Client: A methionine sits in an oily patch of the target, within a helical site otherwise rich in arginine and lysine. The protein is a periplasmic heavy metal sensor, with this sequence: MRQLLVTLILTLPLMTLSAQPDHKSGDSQSSKAMGIWKMTEELELTENQAEKFFPKFRAHQDAVDKLRREQRMSLKSIHESLKDGKDVSDKDLAAAIKAFEKIETSKISTRVDFIESLEGVLTTSQRAKLMLAPDKMRREAKENIKKHKKSRQRRQKRDRW

The starting design is a minibinder of 73 residues: SESAEDIVLEIEEFVLDLVEEDDAFGDEEKMIEMVEEHIEEVLEQGNPSPETSEEVYERAMAKLQVLLILRDL

Structure prediction before any mutation:
């Protein structure tokens, strides 16, 4: 019952009936606030920790996002050639592989530096949770979907009687 | 009959697959567009109430943002 996300969603409909803003703008900021709230809960951050953590996290996000853009640019011509059914030269592939390796190495280093930069901010256990959080939370999402499908199948079985 | 939770489930699977499959070529704006288009398709098919449609949209976008944060982590 302590699902604050559901309560927050249920209070919005009345306000949107009289003046509907662009969903993309309003929902994007609301969705980002929910993501930040999830991180606070997952890591069990104190208020002091959150104050120091989130500026570092935002700088980290910007760094990773830049690397993702560089990777997209470095692979663009290969991607377009394959989409058009055209041959890719050995020279172009070799250049793309070199850029791919460099950027992937930079992503790993950036993530390691981020975890280590939090030594004075988060406890050792919190930093460990942060390192493992992506895999853990993705697994939980998949498990929740599987449980819901199983529960839905049981409801459909009962309703047929 | 389909509830808001059933609809959100279908969209949640789409969002999860999208984030996992398109890491190198997707950007946040493009992924938001793809998720919004999928939401519109599902809602047209189900034709739910406006309140249900708003709940589905908000929950789906929240899931996307969580997964994008995890991707950047």
């Amino acid at each position: 019952m302590r699902q604050l996300l559901v309560t927050l969603i249920l209070t919005l409909p009345l306000m949107t009936l009289s003046a509907q803003p662009d969903h993309k703008s309003g929902d994007s900021q609301s969705s980002k606030a929910m993501g930040i709230w999830k991180m606070t809960e997952e890591l069990e951050l104190t208020e002091n920790q959150a104050e120091k953590f989130f500026p570092k996290f935002r700088a980290h996000q910007d760094a990773v996002d830049k690397l993702r853009r560089e990777q997209r640019m470095s692979l663009k011509s290969i991607h377009e050639s394959l989409k058009d059914g055209k041959d890719v030269s050995d020279k172009d592939l070799a250049a793309a592989i070199k850029a791919f390796e460099k950027i992937e190495t930079s992503k790993i280093s950036t993530r390691v530096d981020f975890i280590e930069s939090l030594e004075g901010v988060l406890t050792t256990s919190q930093r460990a949770k942060l390192m493992l959080a992506p895999d853990k939370m993705r697994r939980e999402a998949k498990e929740n979907i599987k449980k819901h499908k199983k529960s839905r199948q049981r409801r459909q079985k009962r309703d047929r009687w | 009959s389909e509830s808001a939770e059933d609809i959100v489930l279908e969209i949640e699977e789409f969002v999860l697959d999208l984030v996992e499959e398109d890491d190198a070529f997707g950007d946040e704006e493009k992924m938001i567009e793809m998720v919004e288009e999928h939401i519109e398709e599902v809602l047209e098919q189900g034709n739910p109430s406006p309140e249900t449609s708003e709940e589905v949209y908000e929950r789906a976008m929240a899931k996307l943002q969580v997964l994008l944060i995890l991707r950047d982590l």

How do they meet?

Consultant: Every structure and outcome here is a computed prediction, with no assay behind it. That methionine is the target's M39, and binder residues I69 and L73, at the end of helix 3, rest against it. The binder's acidic helix 1 follows the target from K142 to R155, and the loop after it reaches target R72 and H79. Each step is compared with the best design so far, the reference.

Client: What comes of the binder swaps Q65Y and D72N?

Consultant: The pair is computed to be favorable and becomes the reference. Both lie in helix 3. Tyrosine rests on target S31 and K32, as glutamine does. Asparagine trades aspartate's salt bridge with target R68 for hydrogen bonds to Q61, D65 and R68. An amide can donate as well as accept hydrogen bonds, which may suit the acidic target D65, but neither swap can take the credit alone.

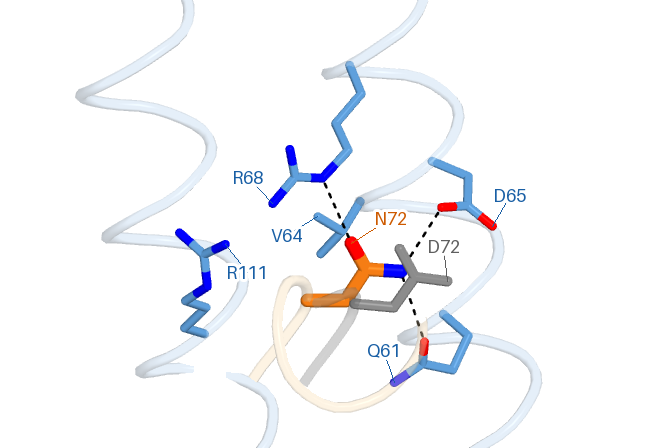
Binder swap D72N, with the old side chain gray, the new one orange, and target residues including Q61, D65 and R68 blue. Here and below, any dashes link polar atoms that lie close in one sampled model; the text counts only contacts that most of the models share.

Client: And F25W with E36Y?

Consultant: They are expected to hurt, so the reference stands. In the loop, tryptophan keeps target H79 and engages R72, but gives up phenylalanine's contact with L75. The tyrosine in helix 2 only grazes target K24 and D27. Binder N72 also loses its bonds to target Q61 and R111, so the cost may lie partly away from the swaps.

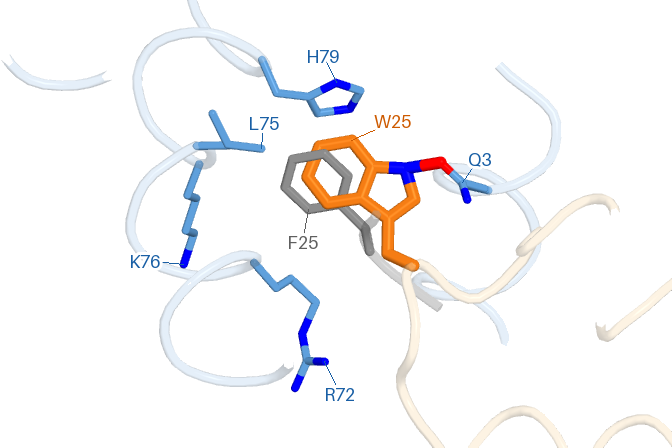
F25W beside target R72, L75, K76 and H79.

Client: How about Y65E and N72V?

Consultant: This step is computed to be unfavorable and is dropped. Glutamate adds a salt bridge to target K32. Valine keeps the backbone bonds of position 72 and lies against target F57, Q61 and V64, but its hydrocarbon side chain cannot hydrogen bond to Q61, D65 or R68. That loss may outweigh the new charge pair.

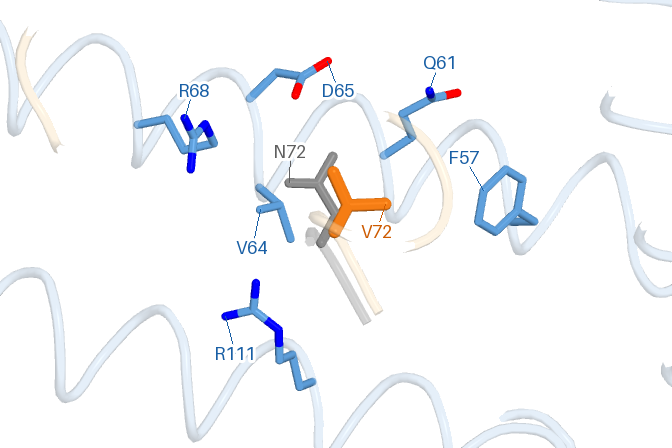
N72V among target F57, Q61, V64, D65 and R68.

Client: What does L67Y do?

Consultant: It is expected to help, and it joins the reference. Leucine at this helix 3 position just brushes target R138, while tyrosine brushes both R138 and A141. Aromatic rings can lie comfortably against arginine, but contacts this faint do not really explain the gain.

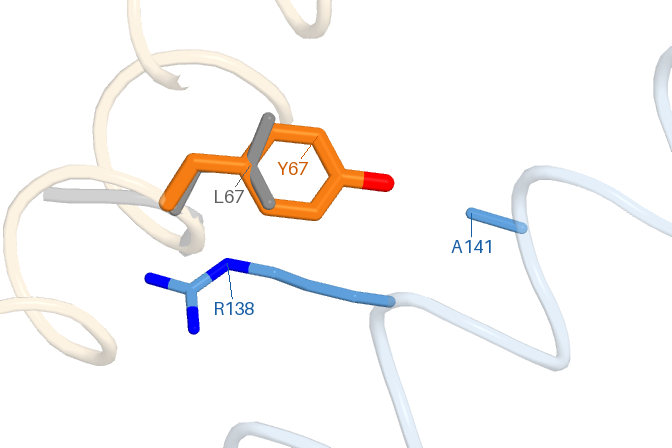
L67Y near target R138 and A141.

Client: Suppose E10W, D22T and L73Y go in together.

Consultant: They are computed to be strongly unfavorable, and none is kept. Two salt bridges disappear, from binder E10 in helix 1 to target R152 and from binder D22 in the loop to target R68. The terminal tyrosine holds on to target M39, L130 and P134 and adds hydrogen bonds, but touches F57 in place of F114. Lost charge pairing or a bulkier ring in the oily patch could each contribute.

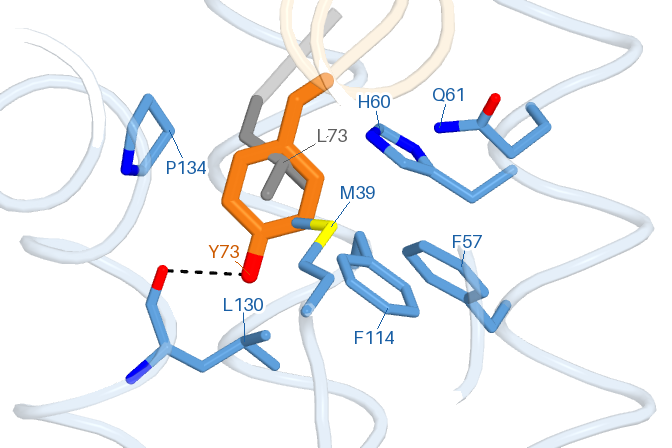
L73Y among target M39, F57, F114, L130 and P134.

Client: What about N72Q?

Consultant: That swap is expected to hurt, so asparagine stays. Glutamine is one carbon longer and reaches the same target partners, including Q61, V64 and D65. Next door, binder L73 leaves target M39 and meets F57. The longer amide may nudge the end of the chain, though its own contacts show no defect.

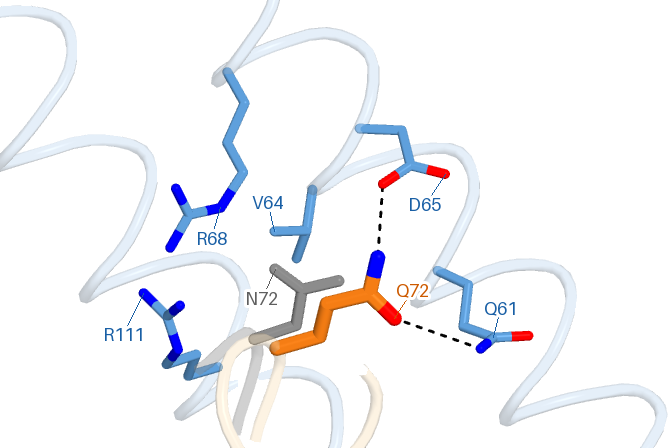
N72Q facing target Q61, V64, D65 and R111.

Client: And E36W?

Consultant: The prediction is essentially unchanged, and the reference keeps glutamate. This helix 2 position goes from having no stable partner to leaning on target K24. An extra contact outside the main site apparently adds little.

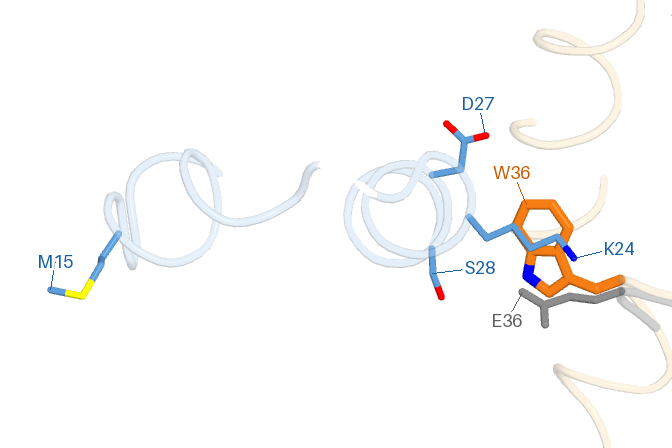
E36W near target K24, D27 and S28.

Client: Where do E12S, G26F and L73M lead?

Consultant: They are expected to hurt a great deal and are discarded. In helix 1, serine hardly reaches target I145, which glutamate lies against. In the loop, phenylalanine only skims target R72, as glycine does. The terminal methionine exchanges target F114 for F57, while binder I69 loses target M39 and binder L70 loses target A133. A disturbed hydrophobic patch is plausible, but the blame cannot be divided.

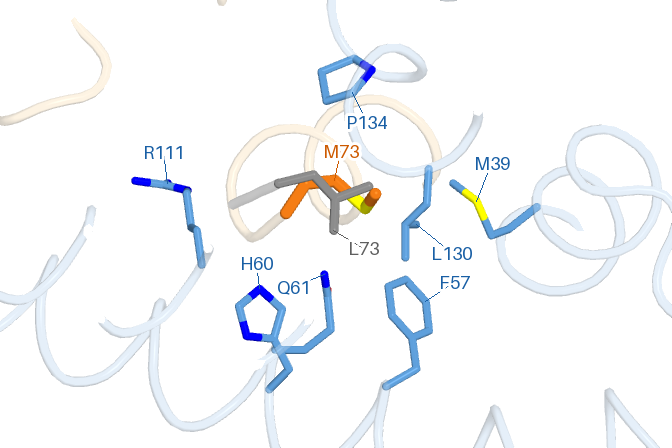
L73M with target M39, F57, L130 and P134.

Client: How does L70N fare?

Consultant: It is computed to be unfavorable, and leucine remains. Leucine, in helix 3, covers target A133, P134 and M137. Asparagine loses A133, though it touches M39 and bonds to the backbone of P134. Binder N72 also loses its bonds to target Q61, D65 and R111. Burying an amide among nonpolar groups probably costs more than the new bond repays.

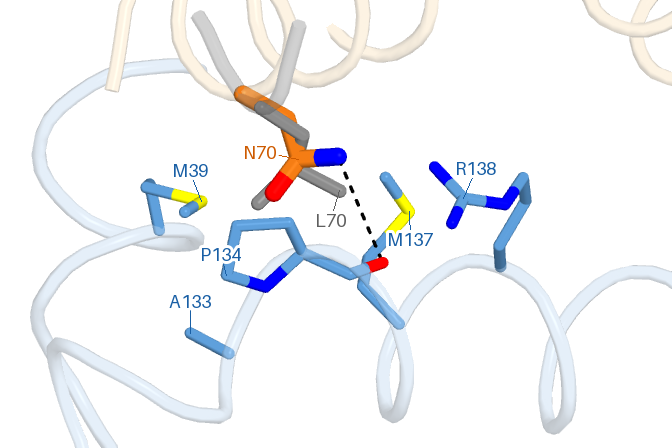
L70N against target M39, A133, P134 and M137.

Client: What happens with D27T, L43F and A62T?

Consultant: Together they are expected to help, and all three enter the reference. In the loop, threonine rests on target R72, as aspartate does. Binder position 43, in helix 2, has no lasting target contact either way, so any effect is presumably within the binder. In helix 3, threonine keeps alanine's contact with target M34 and adds K38. That is the visible gain, though not necessarily the cause.

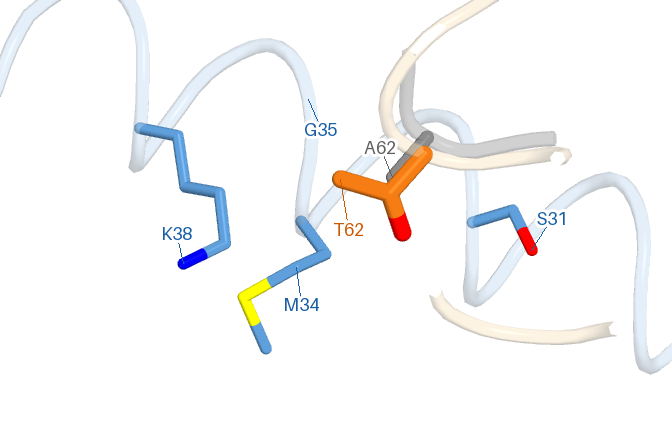
A62T beside target M34, G35 and K38.

Client: And L16V?

Consultant: The swap is computed to be unfavorable and is left out. From helix 1, leucine lightly touches target R138, A141, K142 and I145, whereas the shorter valine grazes only A141. Binder E12 also loses target I145. Reach seems to matter here, even though binder E20 gains a salt bridge to target R138.

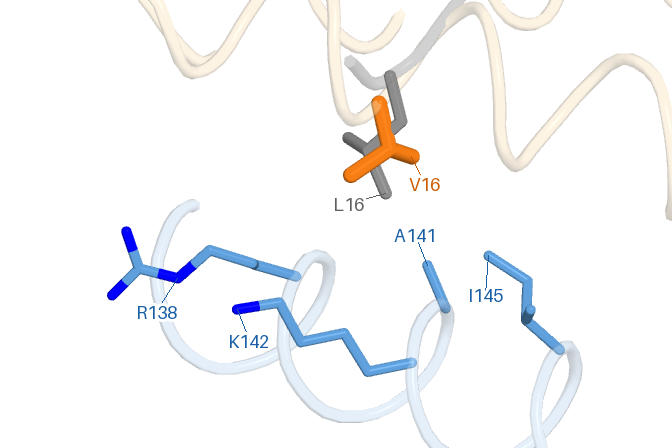
L16V opposite target R138, A141, K142 and I145.

Client: What is the verdict on M61L?

Consultant: It is computed to be neutral, so methionine stays. Either side chain at this helix 3 position merely skims target S31, leaving little interaction to gain or lose.

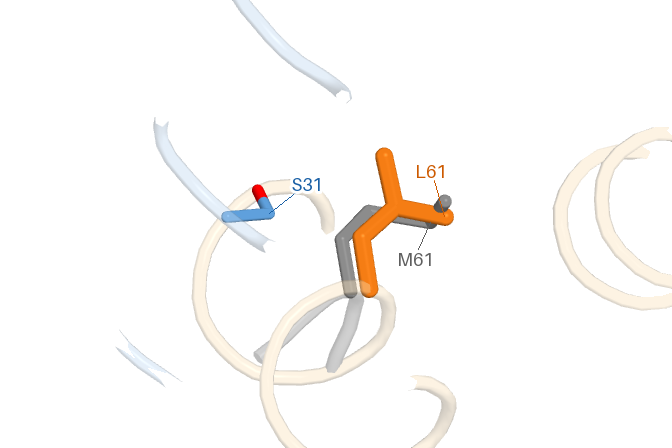
M61L near target S31.

Client: How about E10F, E20Y and Y65Q?

Consultant: This combination is expected to hurt, and the reference holds. Helix 1 loses its salt bridges to target R152 and K142. Phenylalanine finds no stable partner, while tyrosine settles on target R138. Glutamine at binder position 65 keeps target S31 and K32 but lacks the hydrogen bond tyrosine now makes to S28. Removing acids opposite a basic surface is a likely cost, although it is not isolated.

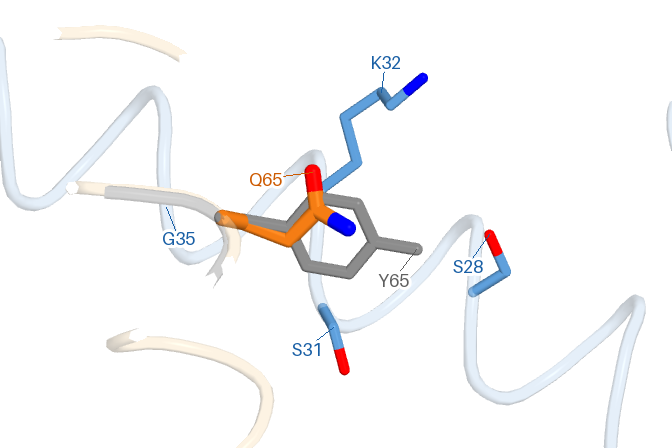
Y65Q alongside target S28, S31 and K32.

Client: What does V66L bring?

Consultant: It is computed to be favorable and is carried forward. Valine, in helix 3, sits against target G35, while leucine extends to M39 and M137. The longer side chain probably fills nonpolar space between the two methionines, and leucine is also generally more at home in a helix.

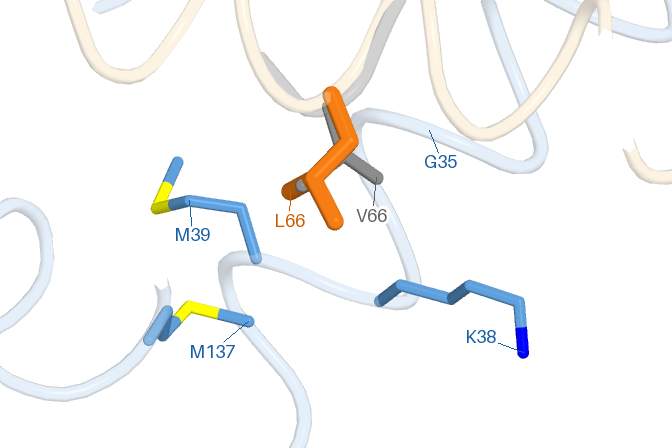
V66L with target G35, M39 and M137.

Client: And L16V combined with F25M?

Consultant: The pair is expected to hurt and is set aside. Valine again shrinks leucine's spread of light contacts, this time to target K142 alone. In the loop, methionine covers the same target residues as phenylalanine: R72, L75, K76 and H79.

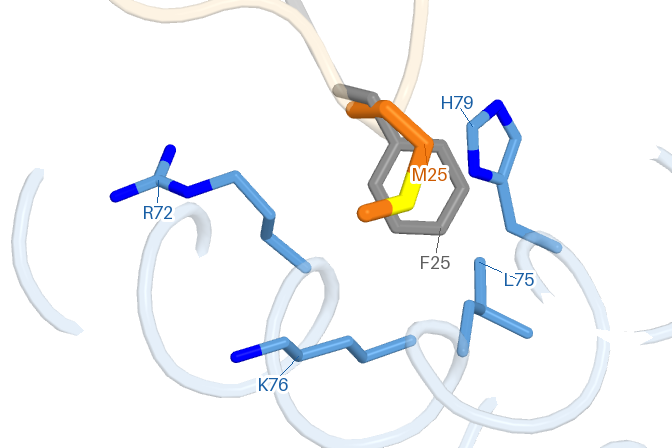
F25M, from the paired swap, beside target R72, L75, K76 and H79.

Client: What about F25M alone?

Consultant: No real change is expected, and phenylalanine stays. Methionine preserves those contacts, and binder G26 adds a backbone bond to target R72. A flexible nonpolar chain can apparently stand in for the ring, which points to L16V as the liability in the previous step.

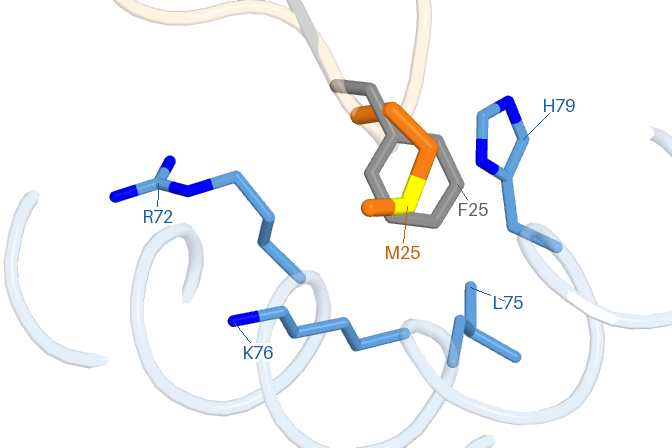
F25M as a single swap, facing target R72, L75, K76 and H79.

Client: How do Y67M and I69V turn out?

Consultant: These helix 3 swaps are computed to be unfavorable, and neither is adopted. Tyrosine by now lies against target R138, a contact methionine fails to hold. Valine keeps target M39 and F57 and gains a backbone bond to Q61, but loses isoleucine's contact with I36. Both thin the packing, so either could be responsible.

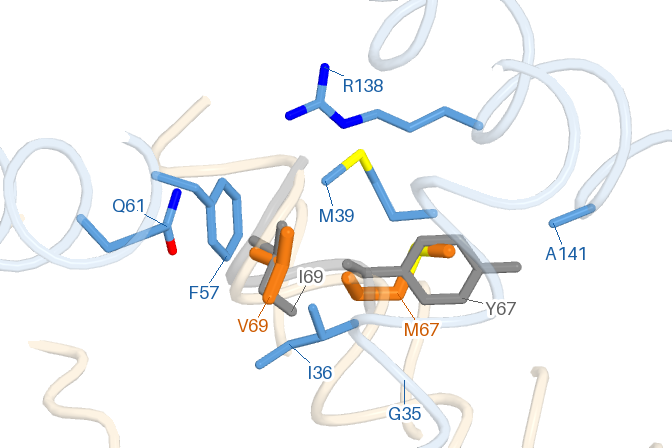
I69V and Y67M with target I36, M39, F57 and R138.

Client: Which design comes out best overall?

Consultant: The reference reached with V66L, which also carries D27T, L43F, A62T, Q65Y, L67Y and D72N. Its predicted binding is far more favorable than the start's, and its interface is modelled with confidence.

Its sequence is: SESAEDIVLEIEEFVLDLVEEDDAFGTEEKMIEMVEEHIEEVFEQGNPSPETSEEVYERAMTKLYLYLILRNL

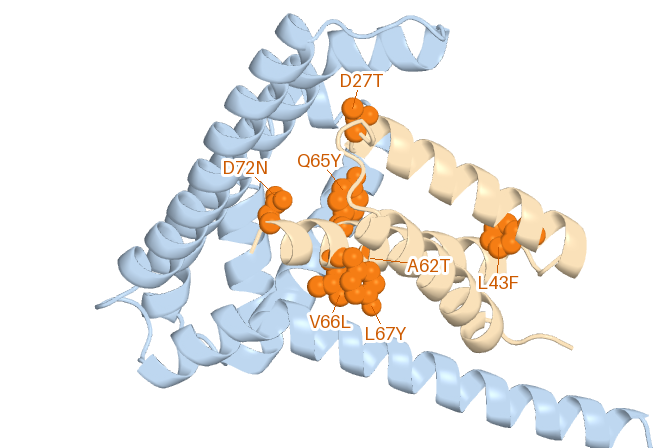
The whole final complex, with the target pale blue, the binder pale orange, and side chains that differ from the start as orange spheres.

Client: So what does this target want from a binder?

Consultant: The predictions favor a nonpolar end to helix 3, with binder L66, I69, L70 and L73 covering the patch around target M39, F57, P134 and M137. Leucine is preferred to valine at binder position 66 and to asparagine at 70. Both steps that replace L73 are expected to hurt badly, though each includes other swaps.

Beside that patch, they favor a short amide, binder N72, facing target Q61 and D65, and a tyrosine at 67 near target R138. Binder T62 and Y65 belong to favorable combinations, with their separate worth unknown. In the loop, phenylalanine or methionine at 25 suits target L75 and H79.

Elsewhere they favor leucine's reach at binder position 16 and, on the evidence of combined swaps, acids at 10, 20 and 22 opposite target R152, K142 and R68. They argue against removing those charge pairs, shortening side chains that reach the target, lengthening the amide at 72, or putting one into the oily patch.